# Tuning a nanobody against a TetR-type protein

A proline in a loop between helices marks the center of the binding site on this target, an HTH tetR-type domain-containing protein. A cysteine and an aspartate follow it, and lysines and glutamates lie around it.

Target sequence: MSVDRRQMILDGATKAFTQFGYKATTMDLVAKLANVGKGTIYTFFKNKEELFDEIFTSLLMEMRKIADEAIDEKNSFSENLHLALFAILEFRKNHQLTIKIFQENAELGTSAVKEMIEKMEQMIIRYIKTKVKEAIEKGDIKPCDPELTAFVMVKLYIALIFDWEKRYEPLTKEEVAESLELYVLKGLSATT

Starting nanobody: QVQLQESGGGLVQPGGSLRLSCAASGFIFSRALLSWVRQAPGEGREWVSSIIRGENDTFYAKSVKGRFTIARDNVKNTLYLLMDSLKSDDTAVYYCAKYGRGIGQDPDSWGQGTQVTVSS

Structure prediction before any mutation:
């Protein structure tokens, strides 16, 4: 089996960030977990920020891929919106690195982690904005503000998947979709 | 009081170009969702293009994408539709429309319309 030192460093860093969080992870710890020398790590990555940014970018690309795989051109816009949002946010909810990132933000308020959470949310909003724009241009929905629509849908989905269960019985996938249809898509549309 | 007035329509040959204008007043122009909508003889209204906050937030119906350009001048409070490569099926009355605040999908204000005729 070929040995790829850069990939060993990325794997070790992913492990370190997942177990210890962003703030507690050092380049020395990553080198140890990757089984590479301290000097070797710096030939590939200048600092922890650069290392994490690459891991995080790959995570965001995976989330986008999951959303793309969840939708089908034969489905209505509403069906695809729910499928994409559920898939992205279920991935976020269950992925160990994202769990640790949100945990560190809540416990420590690490500024780098807060910025990354904001970047993740903005990627999701931009993804949904693009789908809304495409639907308007295809004639599947009437003209609307795609940025505002994406913002509302993403925030409501986050609230229903993450915040609701803090105090109430978790909603099923079907209940989340039905709630958003009732409150946003059907309740505001002149056509259903 | 919202006012929208279109101008710049006319007779043009296929493949020709035309620029429509919509003079606007009575609302915060730079924040509004503004659209061009057209109506061909004997047909319903067809959405053509929209613009929201700036040049990066523009949208086009498939039938006009790549040929038409929507733009606005926030200094002059004027909405434009630059129409290139015109075809006979672009013949219609073109309306400027403004949407209210919120997520509503129907325009709350319309202009009087300007006729565009594309014929040999």
């Amino acid at each position: 089996m070929s040995v790829d030192r850069r990939q060993m460093i990325l794997d070790g860093a992913t492990k370190a960030f997942t177990q210890f969080g962003y703030k507690a992870t050092t380049m020395d710890l990553v080198a140890k977990l990757a089984n590479v020398g301290k000097g070797t790590i710096y030939t590939f990555f200048k600092n922890k920020e650069e290392l994490f940014d690459e891991i995080f970018t790959s995570l965001l690309m995976e989330m986008r891929k999951i959303a793309d795989e969840a939708i089908d051109e034969k489905n209505s816009f509403s069906e695809n919106l729910h499928l994409a949002l559920f898939a992205i946010l279920e991935f976020r909810k269950n992925h160990q690195l994202t769990i640790k990132i949100f945990q560190e933000n809540a416990e420590l308020g690490t500024s780098a982690v807060k910025e990354m959470i904001e970047k993740m949310e903005q990627m999701i909003i931009r993804y949904i904005k693009t789908k809304v724009k495409e639907a308007i241009e295809k004639g599947d929905i009437k003209p609307c503000d795609p940025e505002l629509t994406a913002f509302v849908m993403v925030k409501l989905y986050i609230a229903l998947i993450f915040d609701w269960e803090k105090r109430y019985e978790p909603l099923t996938k079907e209940e989340v979709a039905e709630s958003l249809e009732l409150y946003v898509l059907k309740g505001l549309s002149a056509t259903t | 009081q919202v006012q929208l007035q279109e101008s710049g329509g006319g007779l043009v040959q296929p493949g020709g170009s035309l620029r429509l204008s919509c003079a606007a007043s009575g609302f915060i122009f730079s924040r509004a969702l503004l659209s061009w909508v057209r109506q061909a003889p004997g047909e319903g209204r067809e959405w053509v293009s929209s613009i929201i906050r700036g040049e990066n937030d523009t949208f086009y119906a498939k039938s006009v994408k790549g040929r038409f350009t929507i733009a606005r001048d926030n200094v002059k409070n004027t909405l434009y539709l630059l129409m290139d490569s015109l075809k006979s099926d672009d013949t219609a009355v073109y309306y400027c429309a403004k949407y209210g605040r919120g997520i509503g999908q129907d325009p709350d204000s319309w202009g009087q319309g300007t006729q565009v005729t594309v014929s040999s």

All structures and effects described here are computed predictions, and none has been checked in the laboratory. Residues are numbered sequentially along each chain, not by an antibody scheme.

At the start, the nanobody's W47 and Y99 rest against that proline, target P143, while CDR2 reaches target K129, K133, D145 and P146. Each mutant is built on the current lead, initially the starting nanobody, and compared with it.

## I103Y and Q105D

In CDR3, I103 rests on target V152 and Q105 lies against target K142. This mutant puts tyrosine and aspartate in their places.

Predicted binding is weaker, and the lead stands. The mutant has no reliable modelled placement, so contacts cannot explain the loss or assign it to either substitution.

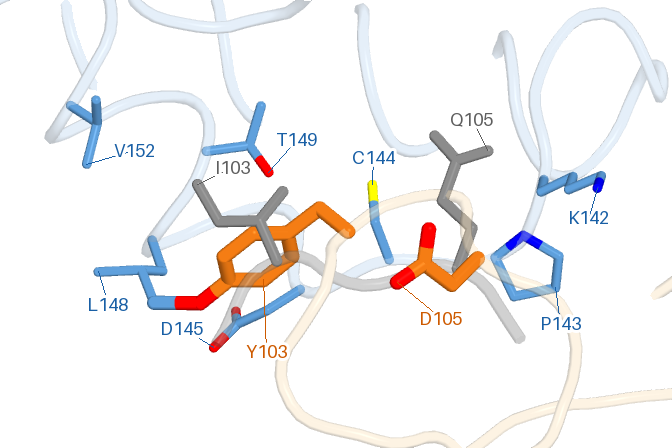
I103Y and Q105D near target K142, L148 and V152, with old side chains in gray, new ones in orange and target residues in blue. In every panel, a dashed line is a polar contact in that particular model; the description keeps to bonds found in a majority of the models.

## L33R

The CDR1 residue L33, which touches target C144, becomes a long, positively charged arginine.

The calculation disfavors this substitution, and it is dropped. No dependable binding geometry emerges, though one possibility is that a charge is costly to bury against the cysteine.

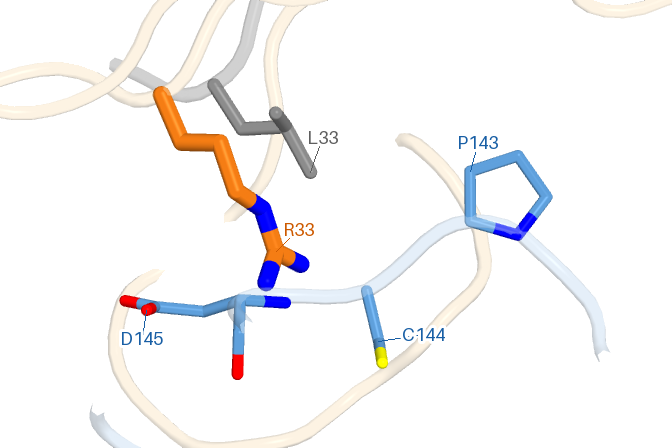
L33R beside target P143, C144 and D145.

## Y99F and I103L

In CDR3, Y99 sits against target P143 and I103 against target V152. The first loses its hydroxyl, and the second becomes its isomer, leucine.

This mutant is predicted to bind better and becomes the current lead. F99 stays on P143, L103 meets target L185, and the nanobody's R101 gains a salt bridge to target D145. A plain aromatic ring seems sufficient for the nonpolar proline, and leucine may let CDR3 settle differently, but the two effects cannot be separated.

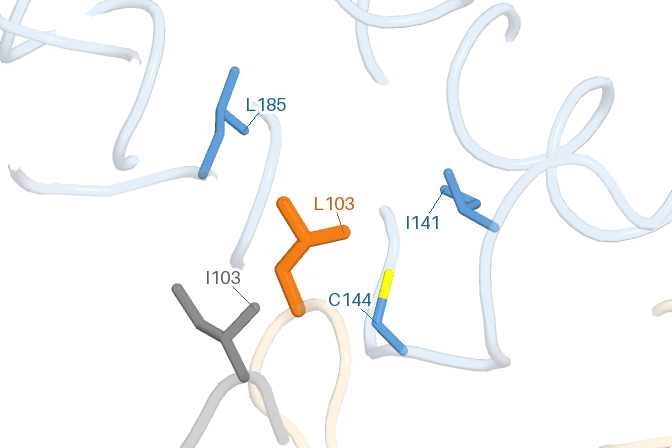
I103L among target I141, C144 and L185, with the old binder laid onto the new pose.

## L33M, I52V and N56D

L33, now touching target P143 and C144, becomes methionine. In CDR2, I52 lies against target D145 and shortens to valine, while N56, which has no consistent partner, becomes aspartate.

Predicted binding is stronger, and all three substitutions are carried forward. M33 spans target P143 through D145, V52 keeps the D145 contact, and D56 only grazes target K133. L103 picks up target V152, although R101 loses its salt bridge. Flexible methionine and compact valine may fit the target loop more closely, but the gain belongs to the set.

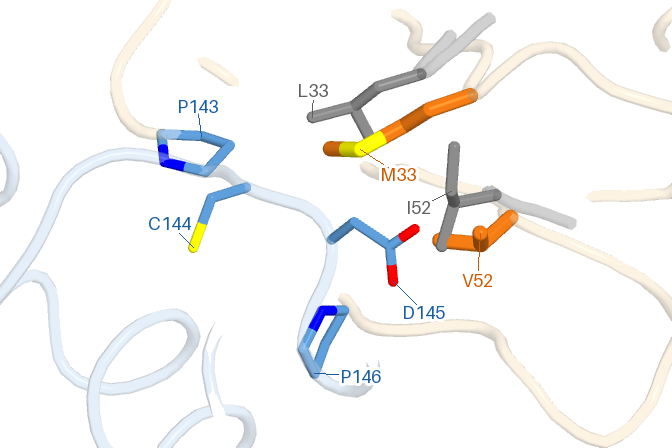
L33M and I52V along target P143, C144, D145 and P146.

## S50F

The small CDR2 residue S50 only brushes target P143. Phenylalanine puts a large ring in its place.

The mutant is predicted to bind far worse, so serine stays. F50 reaches target I136 and P143, but the nanobody's F59 leaves I136 and Y60 loses its backbone hydrogen bond to target E137. The ring probably acts as a wedge, making its own contacts at its neighbors' expense.

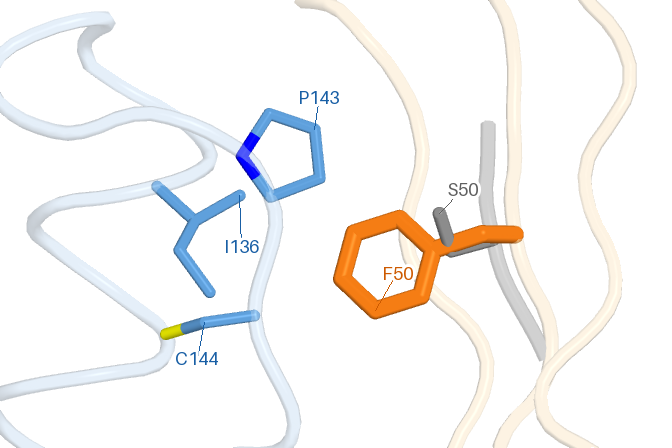
S50F next to target I136, P143 and C144.

## S50K

The same serine, at the edge of target P143, now becomes a flexible, positively charged lysine.

This substitution is strongly disfavored by the calculation and is not kept. The modelled complex is too uncertain to interpret, although both bulk and charge could be hard to accommodate here.

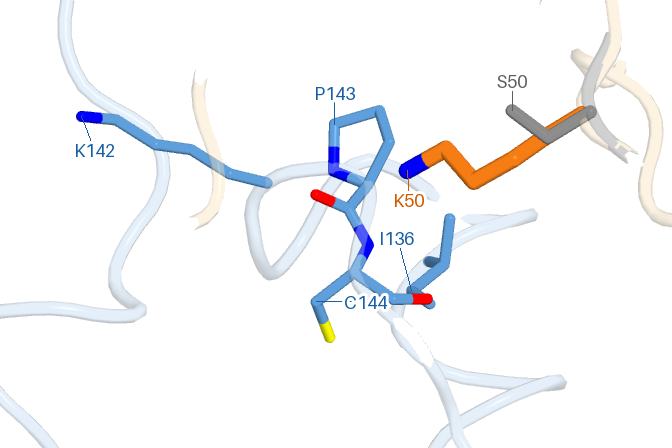
S50K laid onto the earlier design's pose, near target I136, K142, P143 and C144.

## M33L, R53G and L103P

M33, covering target P143 through D145, returns to leucine. R53, salt-bridged to D145, becomes glycine, and L103, against target T149 and V152, becomes proline.

Together these substitutions are expected to hurt, and the lead is unchanged. L33 no longer reaches D145, G53 has no lasting contact, and P103 only skims target C144. The nanobody's R101 engages D145 through side chain and backbone, but apparently cannot make up for the lost packing.

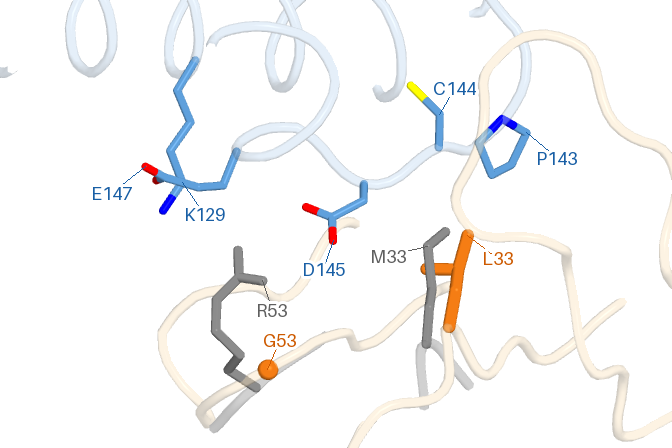
M33L and R53G with target K129, P143, C144, D145 and E147.

## R53G and P107A

R53, the CDR2 salt-bridge partner of target D145, again becomes glycine. In CDR3, P107 makes no regular target contact and becomes alanine.

Predicted binding is essentially unchanged, so the current lead remains. Neither new residue holds the target, and L103 leaves target V152, but R101 pairs with D145 and framework K62 meets target K138. One arginine seems able to stand in for the other, which suggests that the previous mutant suffers mainly from M33L, L103P or both.

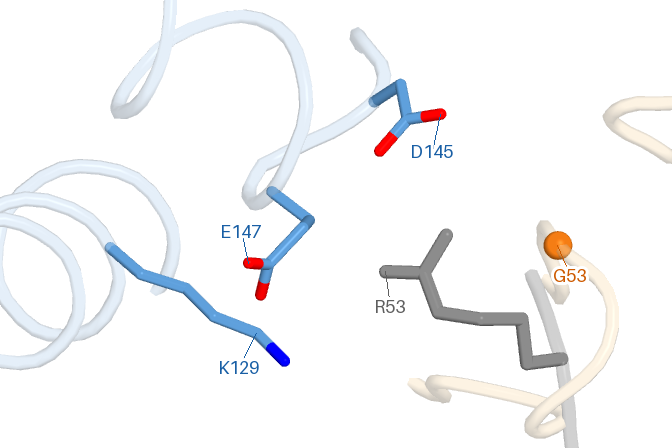
R53G near target K129, D145 and E147.

## S50M

S50, with its light touch on target P143, is replaced by methionine, which is uncharged and more pliable than a ring.

Predicted binding is much weaker, and the mutant is set aside. M50 presses on P143, but M33 loses that proline, F59 loses target I136, and the hydrogen bond from Y60 to target E137 disappears. The resemblance to S50F points to size as the likely problem.

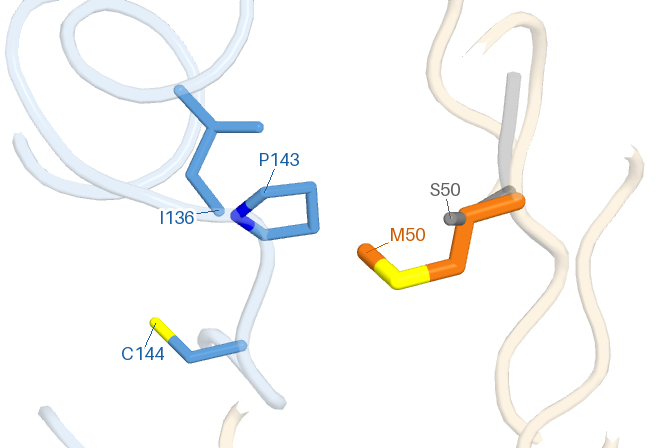
S50M beside target I136, P143 and C144.

## F59M

The CDR2 residue F59 lies across target K133, I136, E137 and P146. Methionine swaps its rigid ring for a slimmer nonpolar chain.

The substitution is favored by the calculation and joins the current lead. M59 keeps these contacts except E137. R101 now lies against target D145, with a hydrogen bond between their backbones, and K62 meets target K138, while L103 leaves target V152. A more adaptable side chain at 59 may let the rest of the nanobody seat better.

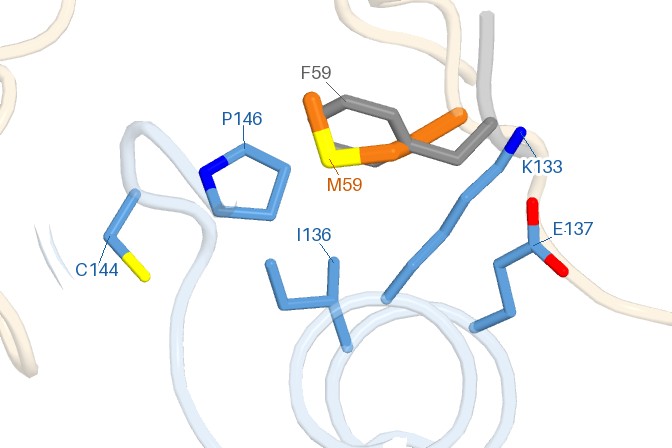
F59M among target K133, I136, E137 and P146.

## S50I, V52H and G104E

S50 grazes target P143, V52 rests on target D145, and G104 in CDR3 just reaches target K142. They become isoleucine, histidine and glutamate, respectively.

The combination is expected to hurt badly and is discarded. I50 contacts P143 and H52 hydrogen-bonds to D145, while E104 finds no stable partner. The nanobody shifts, pulling M33 off P143 and breaking the backbone hydrogen bond between its T58 and target K133. Crowding at 50 would fit the earlier mutants, though the other substitutions may contribute.

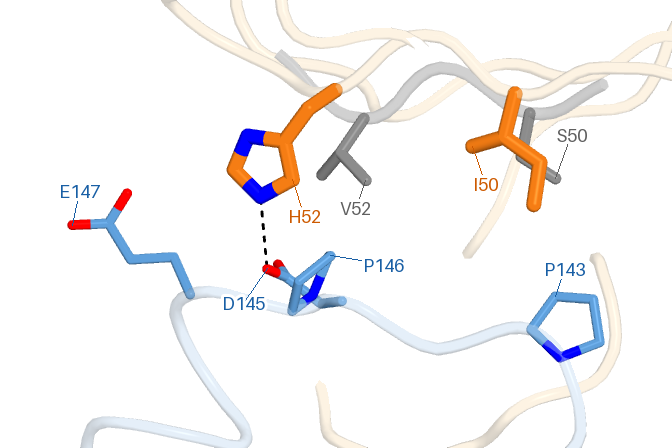
V52H and S50I with target P143, D145, P146 and E147.

## G100A, R101E and G102D

In CDR3, R101 holds target D145 by a salt bridge and a backbone hydrogen bond, and also touches target L148. The flanking glycines lightly contact target P143 and C144. This stretch becomes alanine, glutamate and aspartate.

The mutant is predicted to bind much worse, and the lead stands. E101 only brushes L148, its neighbors make no persistent contact, and W47 loses target E137. Repulsion between the new acids and D145 is a plausible cause, as is the loss of glycine flexibility.

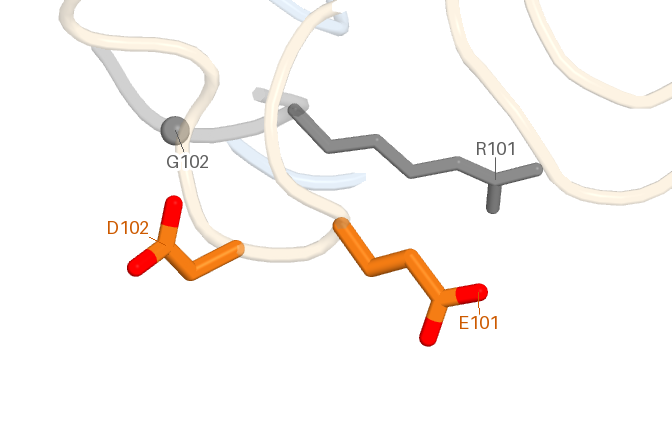
R101E and G102D, with the old binder laid onto the new pose and no target residue close enough to draw.

## V52I, M59F and F99Y

Three positions revert to their starting residues. In the current lead, V52 touches target D145, M59 touches target K133, I136 and P146, and F99 touches target P143.

The calculation strongly disfavors the reversal, so it is not adopted. I52 adds P146 and F59 regains target E137, but Y99 scarcely reaches P143, and R101 loses its packing and backbone bond with D145. The slightly larger side chains may together hold CDR3 away from that aspartate.

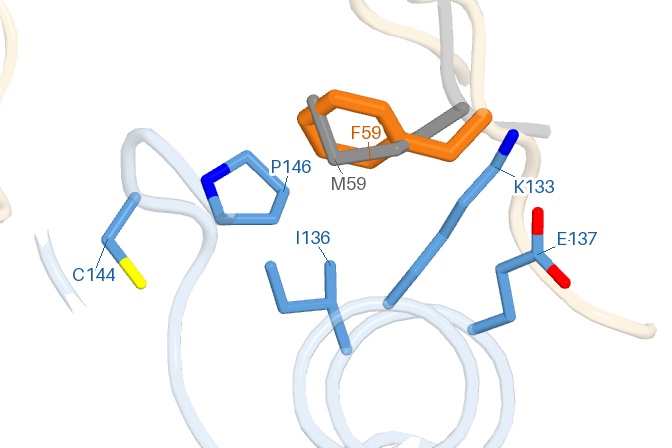
M59F among target K133, I136, E137 and P146.

## V52I

Here V52, against target D145, is the only residue changed, growing by one carbon to isoleucine.

Predicted binding is weaker, and valine stays. I52 contacts target P146 instead of D145, and R101 again loses its packing and backbone bond there, despite new contacts from L103 and Q105. Valine probably leaves room for R101 to approach. The milder loss suggests that M59F, F99Y or both add to the penalty in the triple reversal.

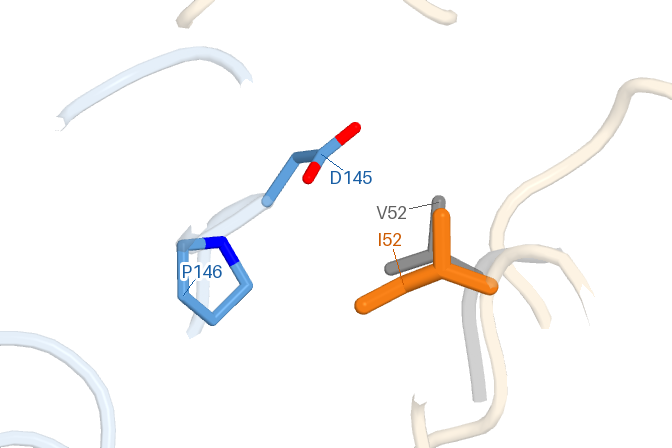
V52I beside target D145 and P146.

## V52L and T58K

V52, on target D145, becomes leucine. Its CDR2 neighbor T58, whose backbone hydrogen-bonds to target K133, becomes lysine.

This pair is predicted to bind worse and is left behind. L52 still touches D145, and K58 keeps the bond, as a backbone interaction often allows. However, R101 loses its whole hold on D145, including the salt bridge. Extra bulk at 52 is again a suspect, although T58K is not tested alone.

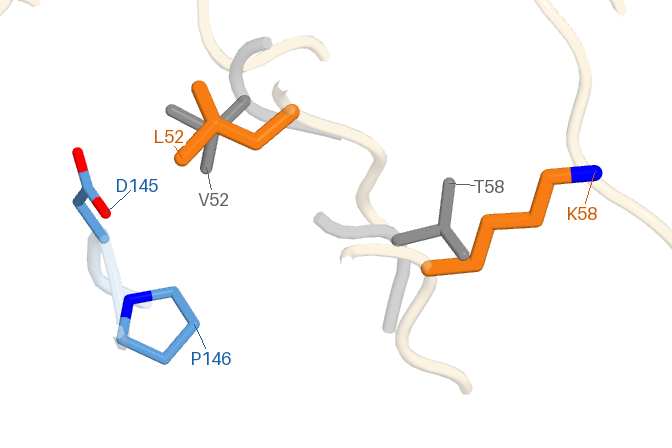
T58K and V52L with target D145 and P146.

## M59D and D106Y

M59, lying against target K133, I136 and P146, becomes aspartate. D106 in CDR3, salt-bridged to target K142, becomes tyrosine.

Predicted binding is far weaker, and neither substitution is kept. D59 forms a salt bridge with K133 but gives up I136 and P146 and sits near the like-charged target E137, which loses its contacts with W47 and Y60. Y106 lies against K142 and hydrogen-bonds to it, without the charge pairing. The new interactions apparently do not repay those lost.

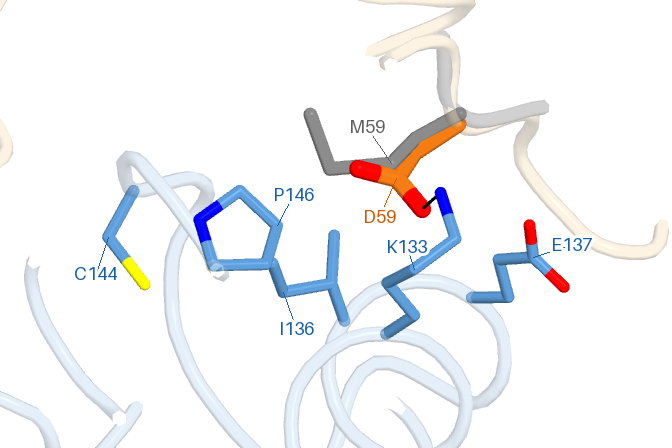
M59D near target K133, I136, E137 and P146.

## V52L and G102L

Leucine replaces both V52, which rests on target D145, and G102, which skims target P143 and C144.

The calculation heavily disfavors this mutant, and the lead is retained. The nanobody changes position, with L52 moving to target P146 and E147 and L102 only grazing target L148. New salt bridges form, but M33 loses P143 and T58 loses its bond to target K133. The two larger side chains probably do not fit the original arrangement.

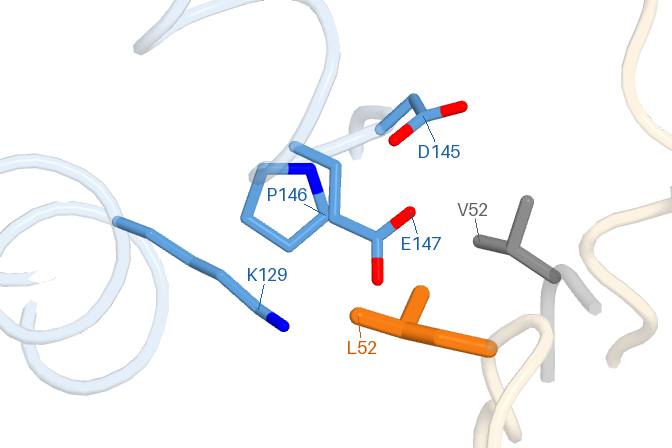
V52L with target K129, D145, P146 and E147.

## The resulting nanobody

The best design overall is the lead established by F59M. It carries L33M, I52V, N56D, F59M, Y99F and I103L and is predicted to bind far better than the start, with moderate confidence in the modelled interface.

Final sequence: QVQLQESGGGLVQPGGSLRLSCAASGFIFSRAMLSWVRQAPGEGREWVSSIVRGEDDTMYAKSVKGRFTIARDNVKNTLYLLMDSLKSDDTAVYYCAKFGRGLGQDPDSWGQGTQVTVSS

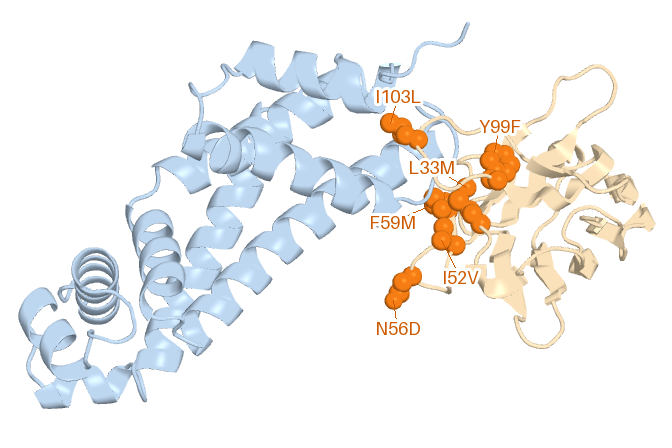
The whole final complex, with the target in pale blue, the nanobody in pale orange and side chains that differ from the start as orange spheres.

## What this target wants from a binder

The predictions favor a close nonpolar fit around target P143 and C144, supplied by the nanobody's aromatic W47 and F99 and flexible M33, with L103 against target I141. At binder position 59, methionine suits the surface formed by target K133, I136 and P146 better than phenylalanine does. The preferences at 50, 52 and 59 have support from single substitutions, whereas M33, D56, F99 and L103 are favored only as parts of combinations.

Around this center, the favored designs match the target's charges. Binder R53 and R101 pair with target D145, D57 with target K129, K65 with target E137, and D106 with target K142, although R53 appears dispensable when R101 takes over. Backbone hydrogen bonds from binder T58, Y60 and R101 complete the interface.

Above all, the predictions favor keeping binder position 50 as small as serine, along with a compact valine at 52 and the glycine-flanked arginine at 101. They argue against arginine at 33 and, on the evidence of combined substitutions, against acids at 59, 101 and 102. On this surface, a larger side chain that gains a contact of its own often costs others nearby.